# Nanobody variants against a DUF3764 domain-containing protein

The target is a DUF3764 domain-containing protein from Synechococcales.

Target sequence: MVILSGRPFPRLLVETHVLTFRITTPFDEWAKTYDGSTDLQKAAGITSLYRGVSKDDPSRCCAVMQAEAGVMERFIADNAELIASSGHVLESTTAQVFLDHA

Starting nanobody, numbered sequentially along the chain: DVQLVESGGGLVQPGGSLRLSCAASGFTDSLFSMGWFRQAPGKEREFIGAIIVKIGLTYYAVSEKGRFTISRDNSKNTLYLQMNSLRPEDTAVYYCAASLKGGGPFRPENYDYWGQGTLVTVSS

In silico complex, binder last:
């Protein structure tokens, strides 16, 4: 559902997840796997907005992704082995969640 | 018999720390998530943070950024909440919750099981 031209429309279901985590592989290698999973992410209802590496610590990454409530958690749980195979240290992953509006 | 039992609450001075525990027992199915909520008198239950059990992914309320840490001992099925730099505004009953099915970590109605709570009082 999309709001255009100021019409009120519920966007409360869309969550933006800011995830930070550690990786055990070089960033470019991790990023290839991440970018290669884009079709899988889209099929699950996830939009990837950003992925990057810490300027000061090459083992730390940030990904910013959008999905409806519950989708991100299920996706990561269902694809845990693929995600871990990229070097992503799953237990290091933390997230904060934001909404498009109040 | 499914149980969540919180412990570790008590009286603490402002600036102090407490570690809350939540022991989970009697679950025959895999838990999807566990979370911490709190409720001050006259207020609605407030999300603090949660962990997705299988993968260790943690979520935190933005307002608690940096002061609280959630962790879990997988071998003991115990959830922890480390609270630092405590303030009088943190005074509340703290609840542990568990979900079998998911649905997102923020809403109390997505959790199937609740503990009876542990009181934390932050006062000088």
């Amino acid at each position: 559902m999309v709001i255009l031209s100021g019409r009120p429309f519920p966007r409360l279901l869309v969550e933006t997840h800011v995830l930070t985590f550690r990786i055990t592989t070089p960033f470019d290698e991790w990023a290839k796997t991440y970018d290669g999973s884009t079709d899988l992410q889209k099929a699950a209802g996830i939009t990837s907005l950003y992925r990057g590496v810490s300027k000061d610590d090459p083992s730390r990454c940030c990904a910013v992704m959008q999905a409806e409530a519950g989708v991100m958690e299920r996706f990561i749980a269902d694809n845990a082995e693929l995600i871990a195979s990229s070097g992503h240290v799953l237990e290091s992953t933390t997230a904060q969640v934001f909404l498009d509006h109040a | 018999d499914v149980q969540l039992v919180e412990s570790g609450g008590g009286l603490v001075q402002p600036g102090g720390s407490l570690r809350l525990s939540c022991a989970a027992s009697g679950f025959t199915d895999s838990l999807f998530s566990m979370g911490w909520f709190r409720q001050a008198p006259g207020k609605e239950r407030e999300f603090i943070g949660a962990i997705i059990v299988k993968i260790g992914l943690t979520y935190y309320a933005v307002s608690e950024k940096g002061r609280f840490t959630i962790s879990r001992d997988n071998s003991k099925n115990t959830l922890y909440l480390q609270m630092n730099s405590l303030r009088p505004e943190d005074t509340a009953v703290y609840y542990c919750a568990a979900s079998l099915k998911g649905g997102g970590p923020f809403r109390p109605e997505n959790y199937d099981y609740w503990g009876q709570g542990t009181l934390v009082t932050v006062s000088s």

Everything said here about structures and binding comes from computational prediction, not measurement.

## The CDR loops and the target surface around Glu73

The first step makes Gly103→Tyr in the binder's CDR3, where the glycine only grazes target Ala69 and Gly70. The variant ranks worse than the starting design, which remains the baseline, the best design so far. It cannot be placed on the target with confidence. Glycine allows backbone shapes that other residues resist, and this loop may need one.

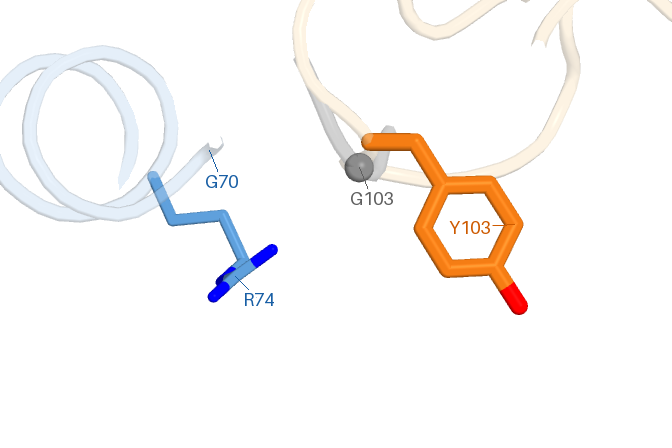
Gly103→Tyr near target Gly70 and Arg74, with the old side chain in gray, the new one in orange and target residues in blue. Only one of the repeated predictions is pictured each time, with dashes for its possible hydrogen bonds; a bond that most other predictions lack is treated as absent in the text.

Next come Phe32→His in CDR1 and Ile52→Asn in CDR2. The phenylalanine rests against target Glu73, Arg74 and Ala77, and the isoleucine also meets Glu73. The pair scores below the baseline, with no reliable binding position. Even charged residues offer nonpolar carbon for packing, which these more polar replacements may cover poorly, though neither is tested alone.

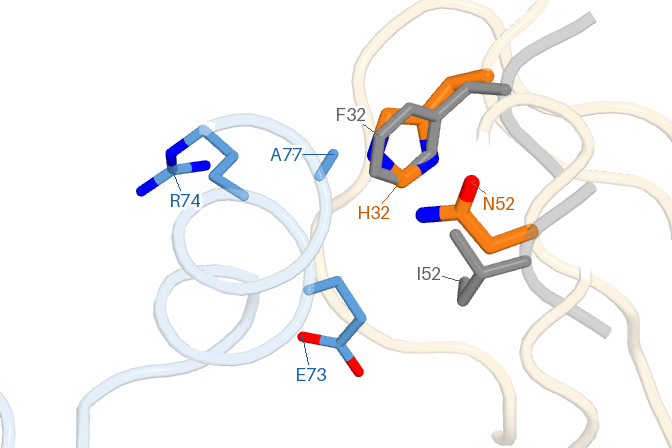
Phe32→His and Ile52→Asn with target Glu73, Arg74 and Ala77.

Gly104→Asn and Phe106→Tyr change CDR3, where the glycine brushes target Gly70 and Glu73 and the ring lies against target Val97. This variant also ranks worse. Its placement is uncertain, so contacts cannot show which substitution is responsible.

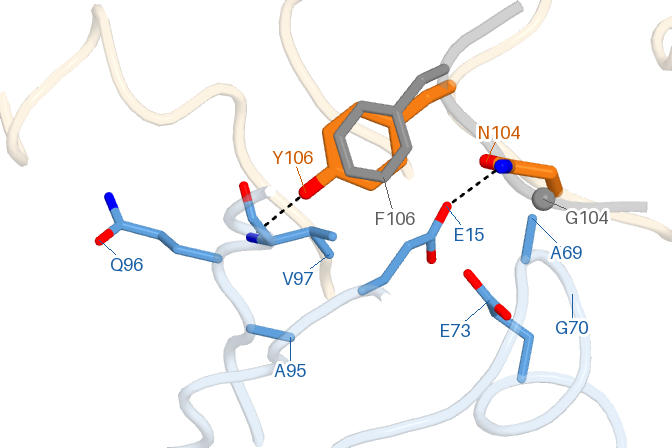
Gly104→Asn and Phe106→Tyr with target residues including Gly70, Glu73 and Val97.

In CDR2, Gly56→Gln accompanies Tyr59→Arg. The glycine skims target Leu90, Glu91 and Thr93, while the tyrosine hydrogen-bonds to target His17 and Glu73 and nestles among those residues, Ala95 and Val97. The result scores below the baseline and has no dependable pose. A flexible, charged arginine may fill the ring's place badly, or losing the glycine may strain the loop.

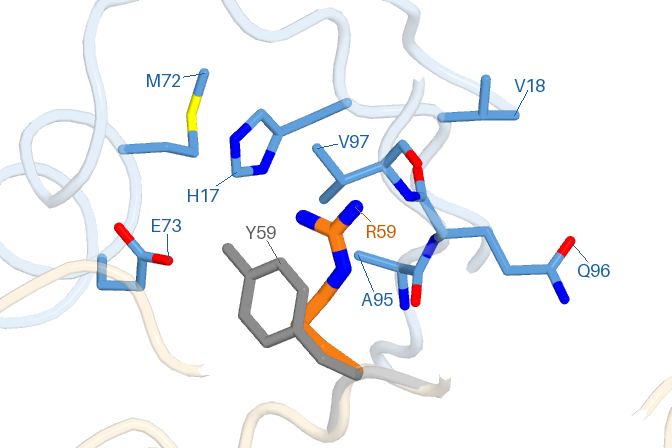
Tyr59→Arg, laid onto the baseline's pose, with target residues including His17, Glu73, Ala95 and Val97.

Gly104→Arg alone replaces the glycine beside target Gly70 and Glu73. It ranks worse, and the prediction settles on no clear complex. A positive charge near a glutamate looks attractive, but room or backbone shape probably matters more here.

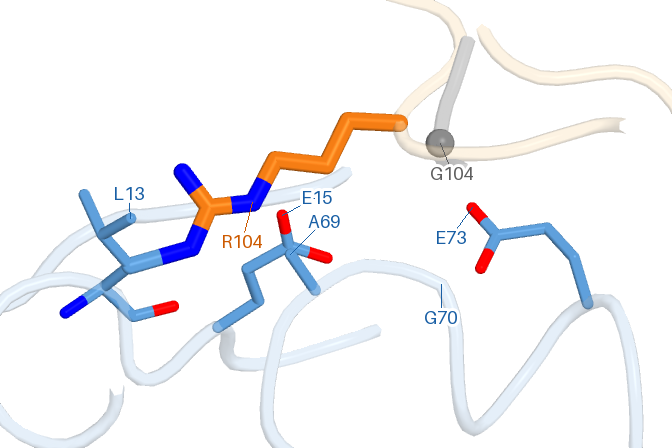
Gly104→Arg with target Leu13, Glu15, Ala69, Gly70 and Glu73.

## Between the target's helix and strand

Leu57→Met alters a CDR2 side chain that lies against target Thr93 and Thr94. The variant ranks far better and becomes the baseline. Met57 still touches target Thr93, but trades Thr94 for Leu19 and Ile76. Its longer, unbranched chain probably reaches hydrophobic surface that leucine cannot.

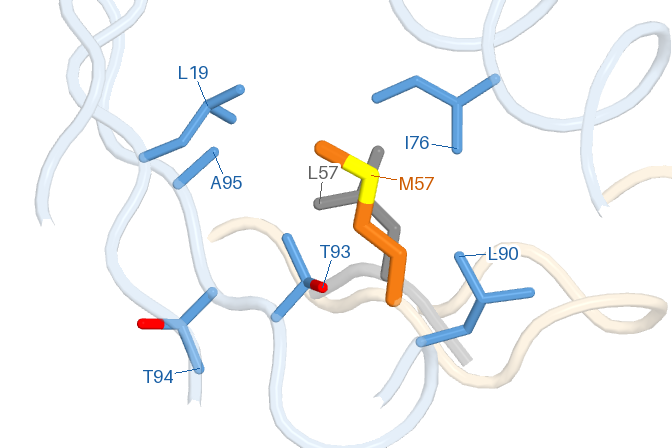
Leu57→Met with target residues including Leu19, Ile76, Thr93 and Thr94.

With Met57 carried forward, Gly104→Ala and Phe106→Ile revisit the light contact with target Gly70 and Glu73 and the packing against target Val97. Together they score below the baseline. Ala104 makes only glancing contact with target Glu15, Ala69, Gly70 and Glu73, and Ile106 still meets Val97. However, binder Phe32 and Ile55 both lose target Ala77, suggesting that a change in CDR3 can shift how the other loops sit.

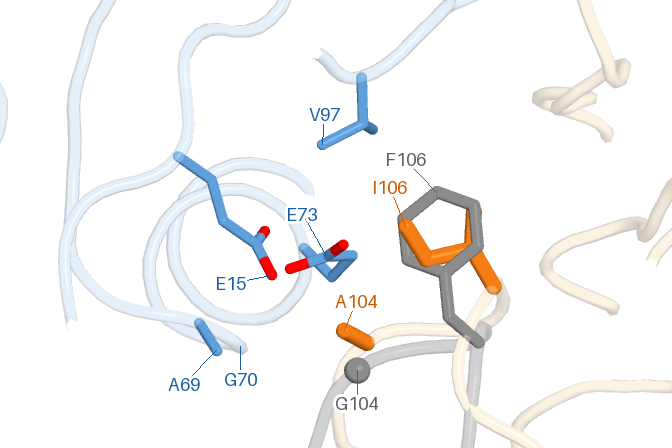
Gly104→Ala and Phe106→Ile with target Glu15, Ala69, Gly70, Glu73 and Val97.

Ile55→Met changes a CDR2 residue that fits against target Ile76, Ala77 and Leu90 and shares a backbone hydrogen bond with target Glu91. The design ranks far worse and loses its well-defined pose. Isoleucine's compact, β-branched shape may suit this hydrophobic patch better than a flexible chain does.

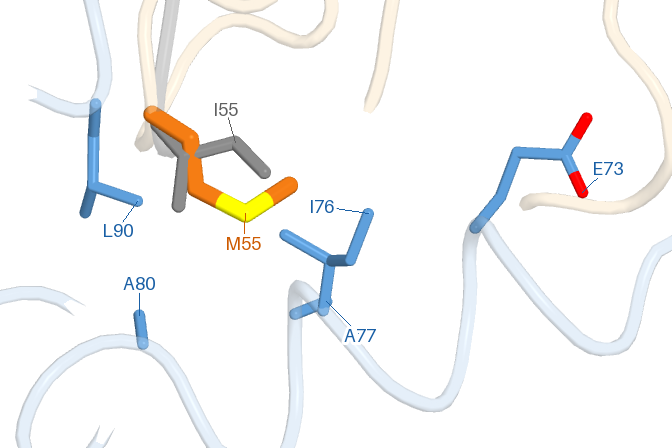
Ile55→Met with target Glu73, Ile76, Ala77, Ala80 and Leu90.

The following step combines Ile55→Leu, at that same patch, with Gly104→Asn, beside target Gly70 and Glu73. It scores far below the baseline, and no trustworthy interface emerges. Leucine merely moves a branch, so the result would fit a strict shape requirement at 55, but the lost glycine could also explain it.

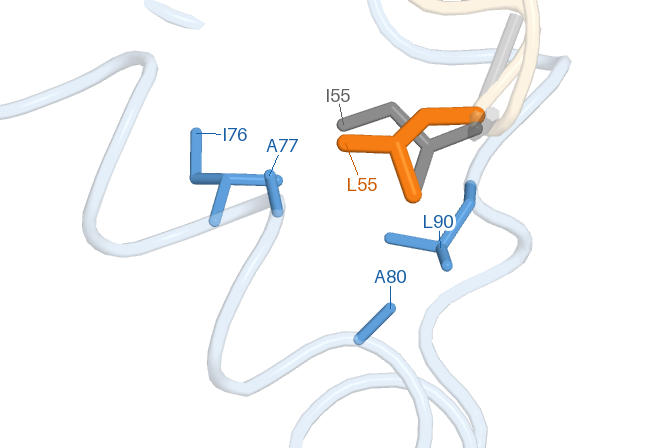
Ile55→Leu with target Ile76, Ala77, Ala80 and Leu90.

## Backbone contacts in CDR3 and CDR2

Lys101→Tyr replaces a CDR3 residue whose backbone hydrogen-bonds to target Arg74. The variant ranks about level with the baseline and is not kept. Tyr101 makes the same bond, which probably explains why such a different side chain matters so little.

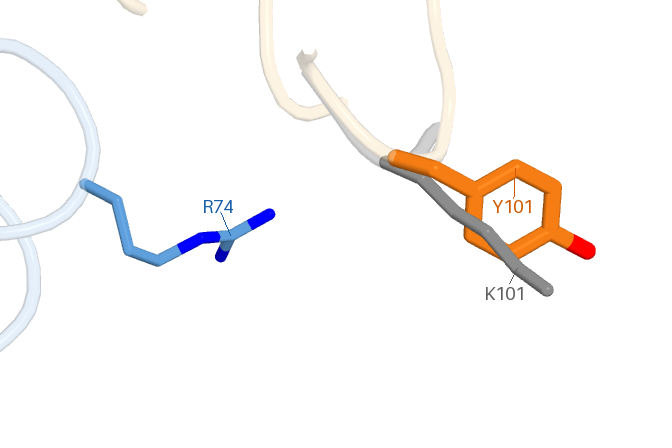
Lys101→Tyr with target Arg74.

Gly103→Tyr and Gly104→Phe put rings on the stretch of CDR3 that lightly meets target Ala69, Gly70 and Glu73. This design ranks far worse. Its binding position is unresolved, consistent with a turn that needs glycine's small size or flexibility.

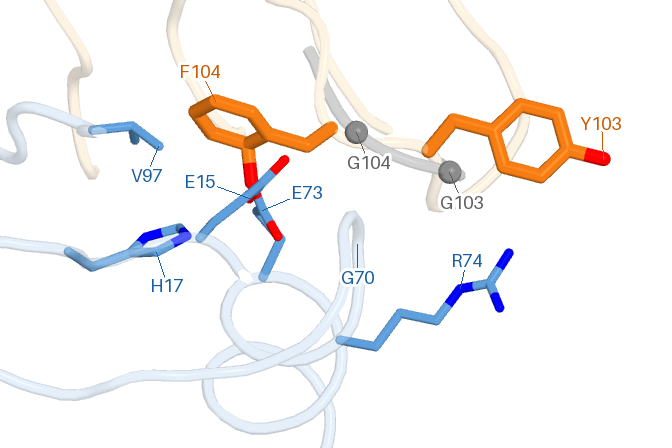
Gly103→Tyr and Gly104→Phe with target residues including Gly70, Glu73 and Arg74.

Thr58→Met acts where the CDR2 backbone pairs with the backbone of target Thr93 and Ala95, and where the threonine's hydroxyl also bonds to the Thr93 backbone. The substitution scores far below the baseline, leaving no convincing pose. Methionine lacks both the hydroxyl and the β-branching that favors an extended strand, and either loss could unsettle the pairing.

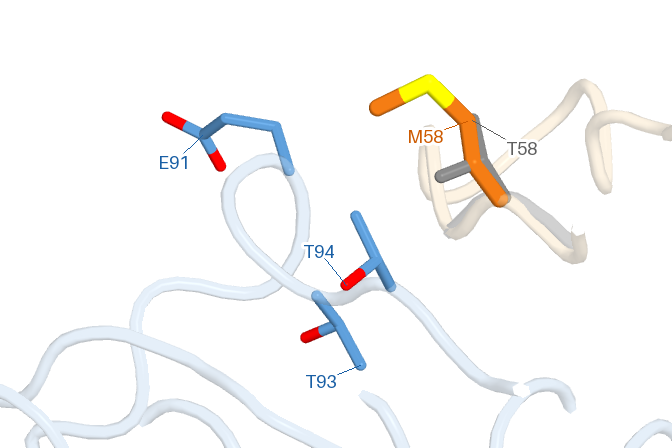
Thr58→Met with target Glu91, Thr93 and Thr94.

Met57→Glu and Thr58→Ser change both that strand-pairing threonine and the side chain touching target Leu19, Ile76 and Thr93. The pair ranks far worse and cannot be positioned reliably. Burying a charge against hydrophobic residues is a likely cost. Serine keeps a hydroxyl but loses the branch, so it may contribute too.

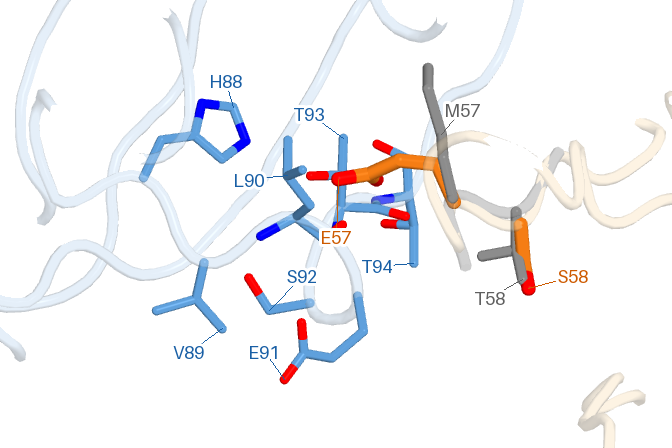
Met57→Glu and Thr58→Ser, laid onto the baseline's pose, with target residues His88 through Thr94.

Tyr59→Phe arrives with Gly104→Pro. The tyrosine bonds to target His17 and Glu73 and leans on Ala95 and Val97, while the glycine lies near target Gly70 and Glu73. The combination scores far below the baseline, with no clear interface to inspect. Proline's rigid backbone is a plausible cause, although this step cannot separate it from the missing hydroxyl.

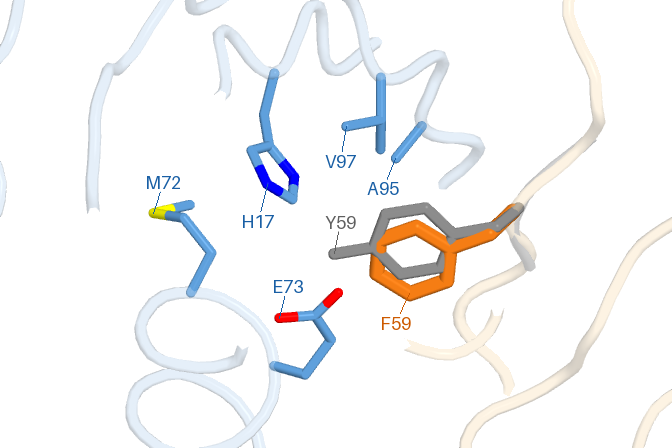
Tyr59→Phe with target His17, Met72, Glu73, Ala95 and Val97.

Lys101→Pro returns to the residue whose backbone bonds to target Arg74. It ranks far worse. Pro101 loses the bond and only brushes Arg74, and binder Phe32 loses contact with target Ala77. Since tyrosine is tolerated here, the likely problem is proline's constraint on the loop rather than the loss of lysine's charge.

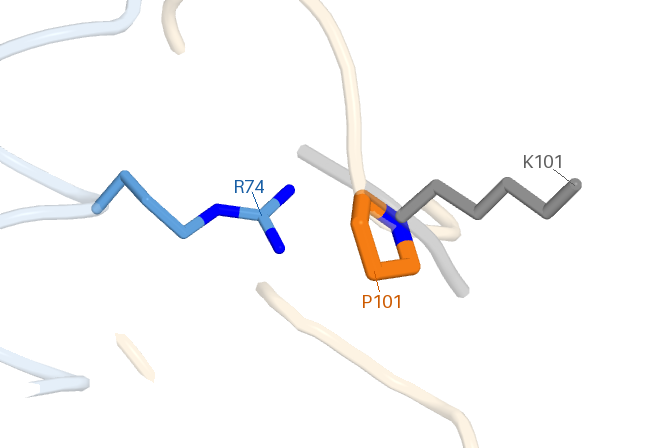
Lys101→Pro with target Arg74.

## CDR3 charges and the rings beside target Val97

Arg107→Asp reverses the charge of a CDR3 residue that has no consistent contact with the target. The variant scores above the baseline and replaces it. Asp107 has no consistent target partner either, so contacts do not explain the gain. An effect on loop shape or overall charge is possible.

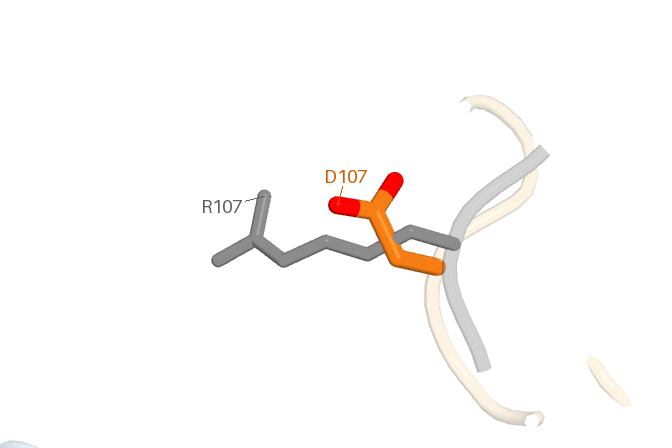
Arg107→Asp, with no target residue close enough to be drawn.

On the design carrying Met57 and Asp107, the next step makes Ser99→Arg and Phe106→Tyr. The serine has no lasting target contact, and the phenylalanine touches target Val97. This pair ranks better and is carried forward. Arg99 forms a salt bridge with target Glu73, the backbones of binder Gly103 and Gly104 gain hydrogen bonds to that glutamate, and Tyr106 stays against Val97. Meanwhile, binder Met57 loses target Leu19, and binder Tyr59 loses both its bond and its packing with target His17. The polar network around Glu73 plausibly outweighs these losses, but neither substitution can take the credit alone.

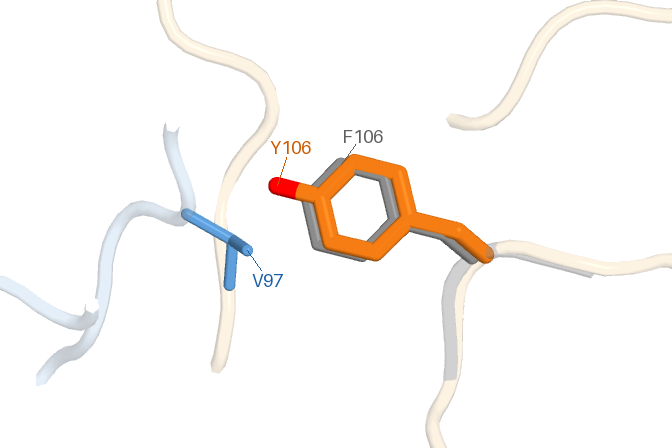
Phe106→Tyr with target Val97.

Tyr59→Phe and Tyr106→Val then change the rings that meet target Val97. Binder Tyr59 also touches target Ala95 and Glu73, hydrogen-bonding to the latter. The variant scores about the same as the baseline, which stays. Phe59 loses the bond but keeps the packing and adds target Met72, Val106 still reaches Val97, and binder Met57 regains target Leu19. Nonpolar contact may make up for what is removed.

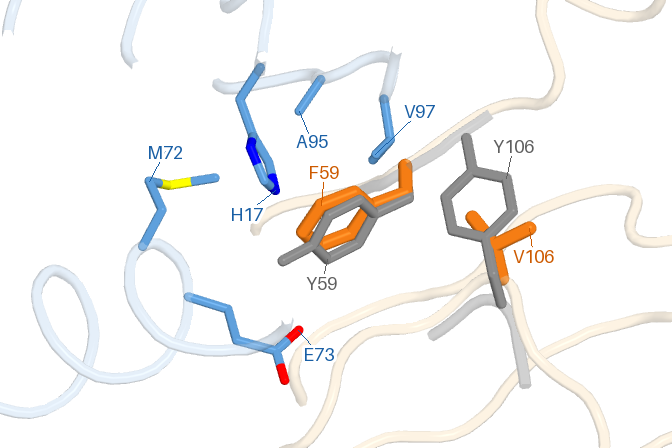
Tyr59→Phe and Tyr106→Val with target His17, Met72, Glu73, Ala95 and Val97.

Tyr59→Phe by itself removes the hydroxyl that bonds to target Glu73. The ranking is essentially unchanged, and the baseline keeps its tyrosine. Phe59 still lies against target Glu73, Ala95 and Val97, and binder Met57 again recovers target Leu19. The ring therefore seems to matter more than the hydroxyl. This also points toward proline as the trouble in the earlier pairing with Gly104→Pro, although the baseline has changed since then.

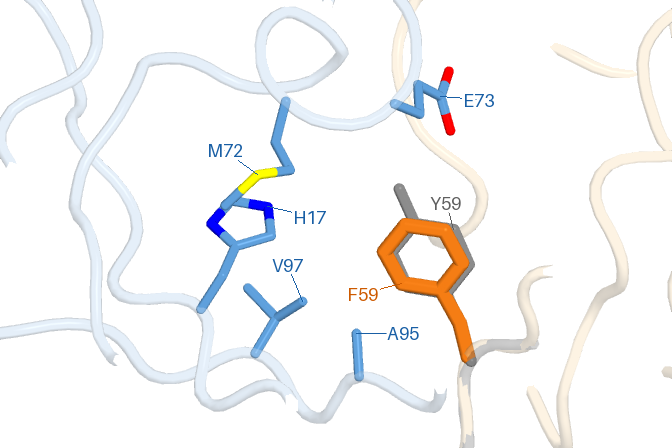
Tyr59→Phe with target His17, Met72, Glu73, Ala95 and Val97.

## The interface as a whole

The best design overall carries Leu57→Met, Ser99→Arg, Phe106→Tyr and Arg107→Asp. It ranks far better than the start, and its interface is predicted with confidence.

Final sequence: DVQLVESGGGLVQPGGSLRLSCAASGFTDSLFSMGWFRQAPGKEREFIGAIIVKIGMTYYAVSEKGRFTISRDNSKNTLYLQMNSLRPEDTAVYYCAARLKGGGPYDPENYDYWGQGTLVTVSS

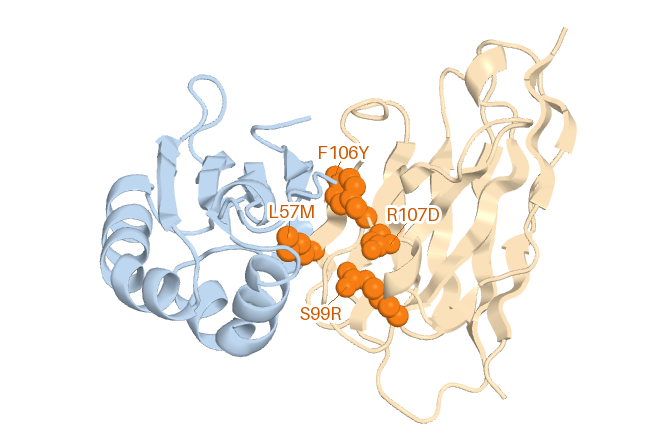
The final complex, with the target in pale blue, the binder in pale orange and the side chains that differ from the start as orange spheres.

The predictions favor a binder that pairs its backbone with the target's, through binder Thr58 and Tyr60 against target Thr93 and Ala95, with hydrophobic packing alongside. Threonine is preferred at binder position 58, isoleucine at 55 against target Ile76, Ala77 and Leu90, and methionine at 57 reaching target Ile76. Binder position 59 accepts tyrosine or phenylalanine in the final setting. Framework Val62, never varied here, extends the contact to target Gln96 and Phe98.

Around target Glu73, the favored arrangement combines packing from binder Phe32 and Ile52, a salt bridge from Arg99, and backbone hydrogen bonds from Gly103 and Gly104. Binder position 106 supplies nonpolar surface for target Val97, apparently without needing a ring, and aspartate is preferred to arginine at 107 for reasons the contacts leave open.

The predictions argue against replacing either of those glycines, putting proline at binder position 101, or using methionine at 55 or 58. More polar residues at 32 and 52 and charges at 57 or 59 also look unfavorable, though that evidence comes only from paired substitutions.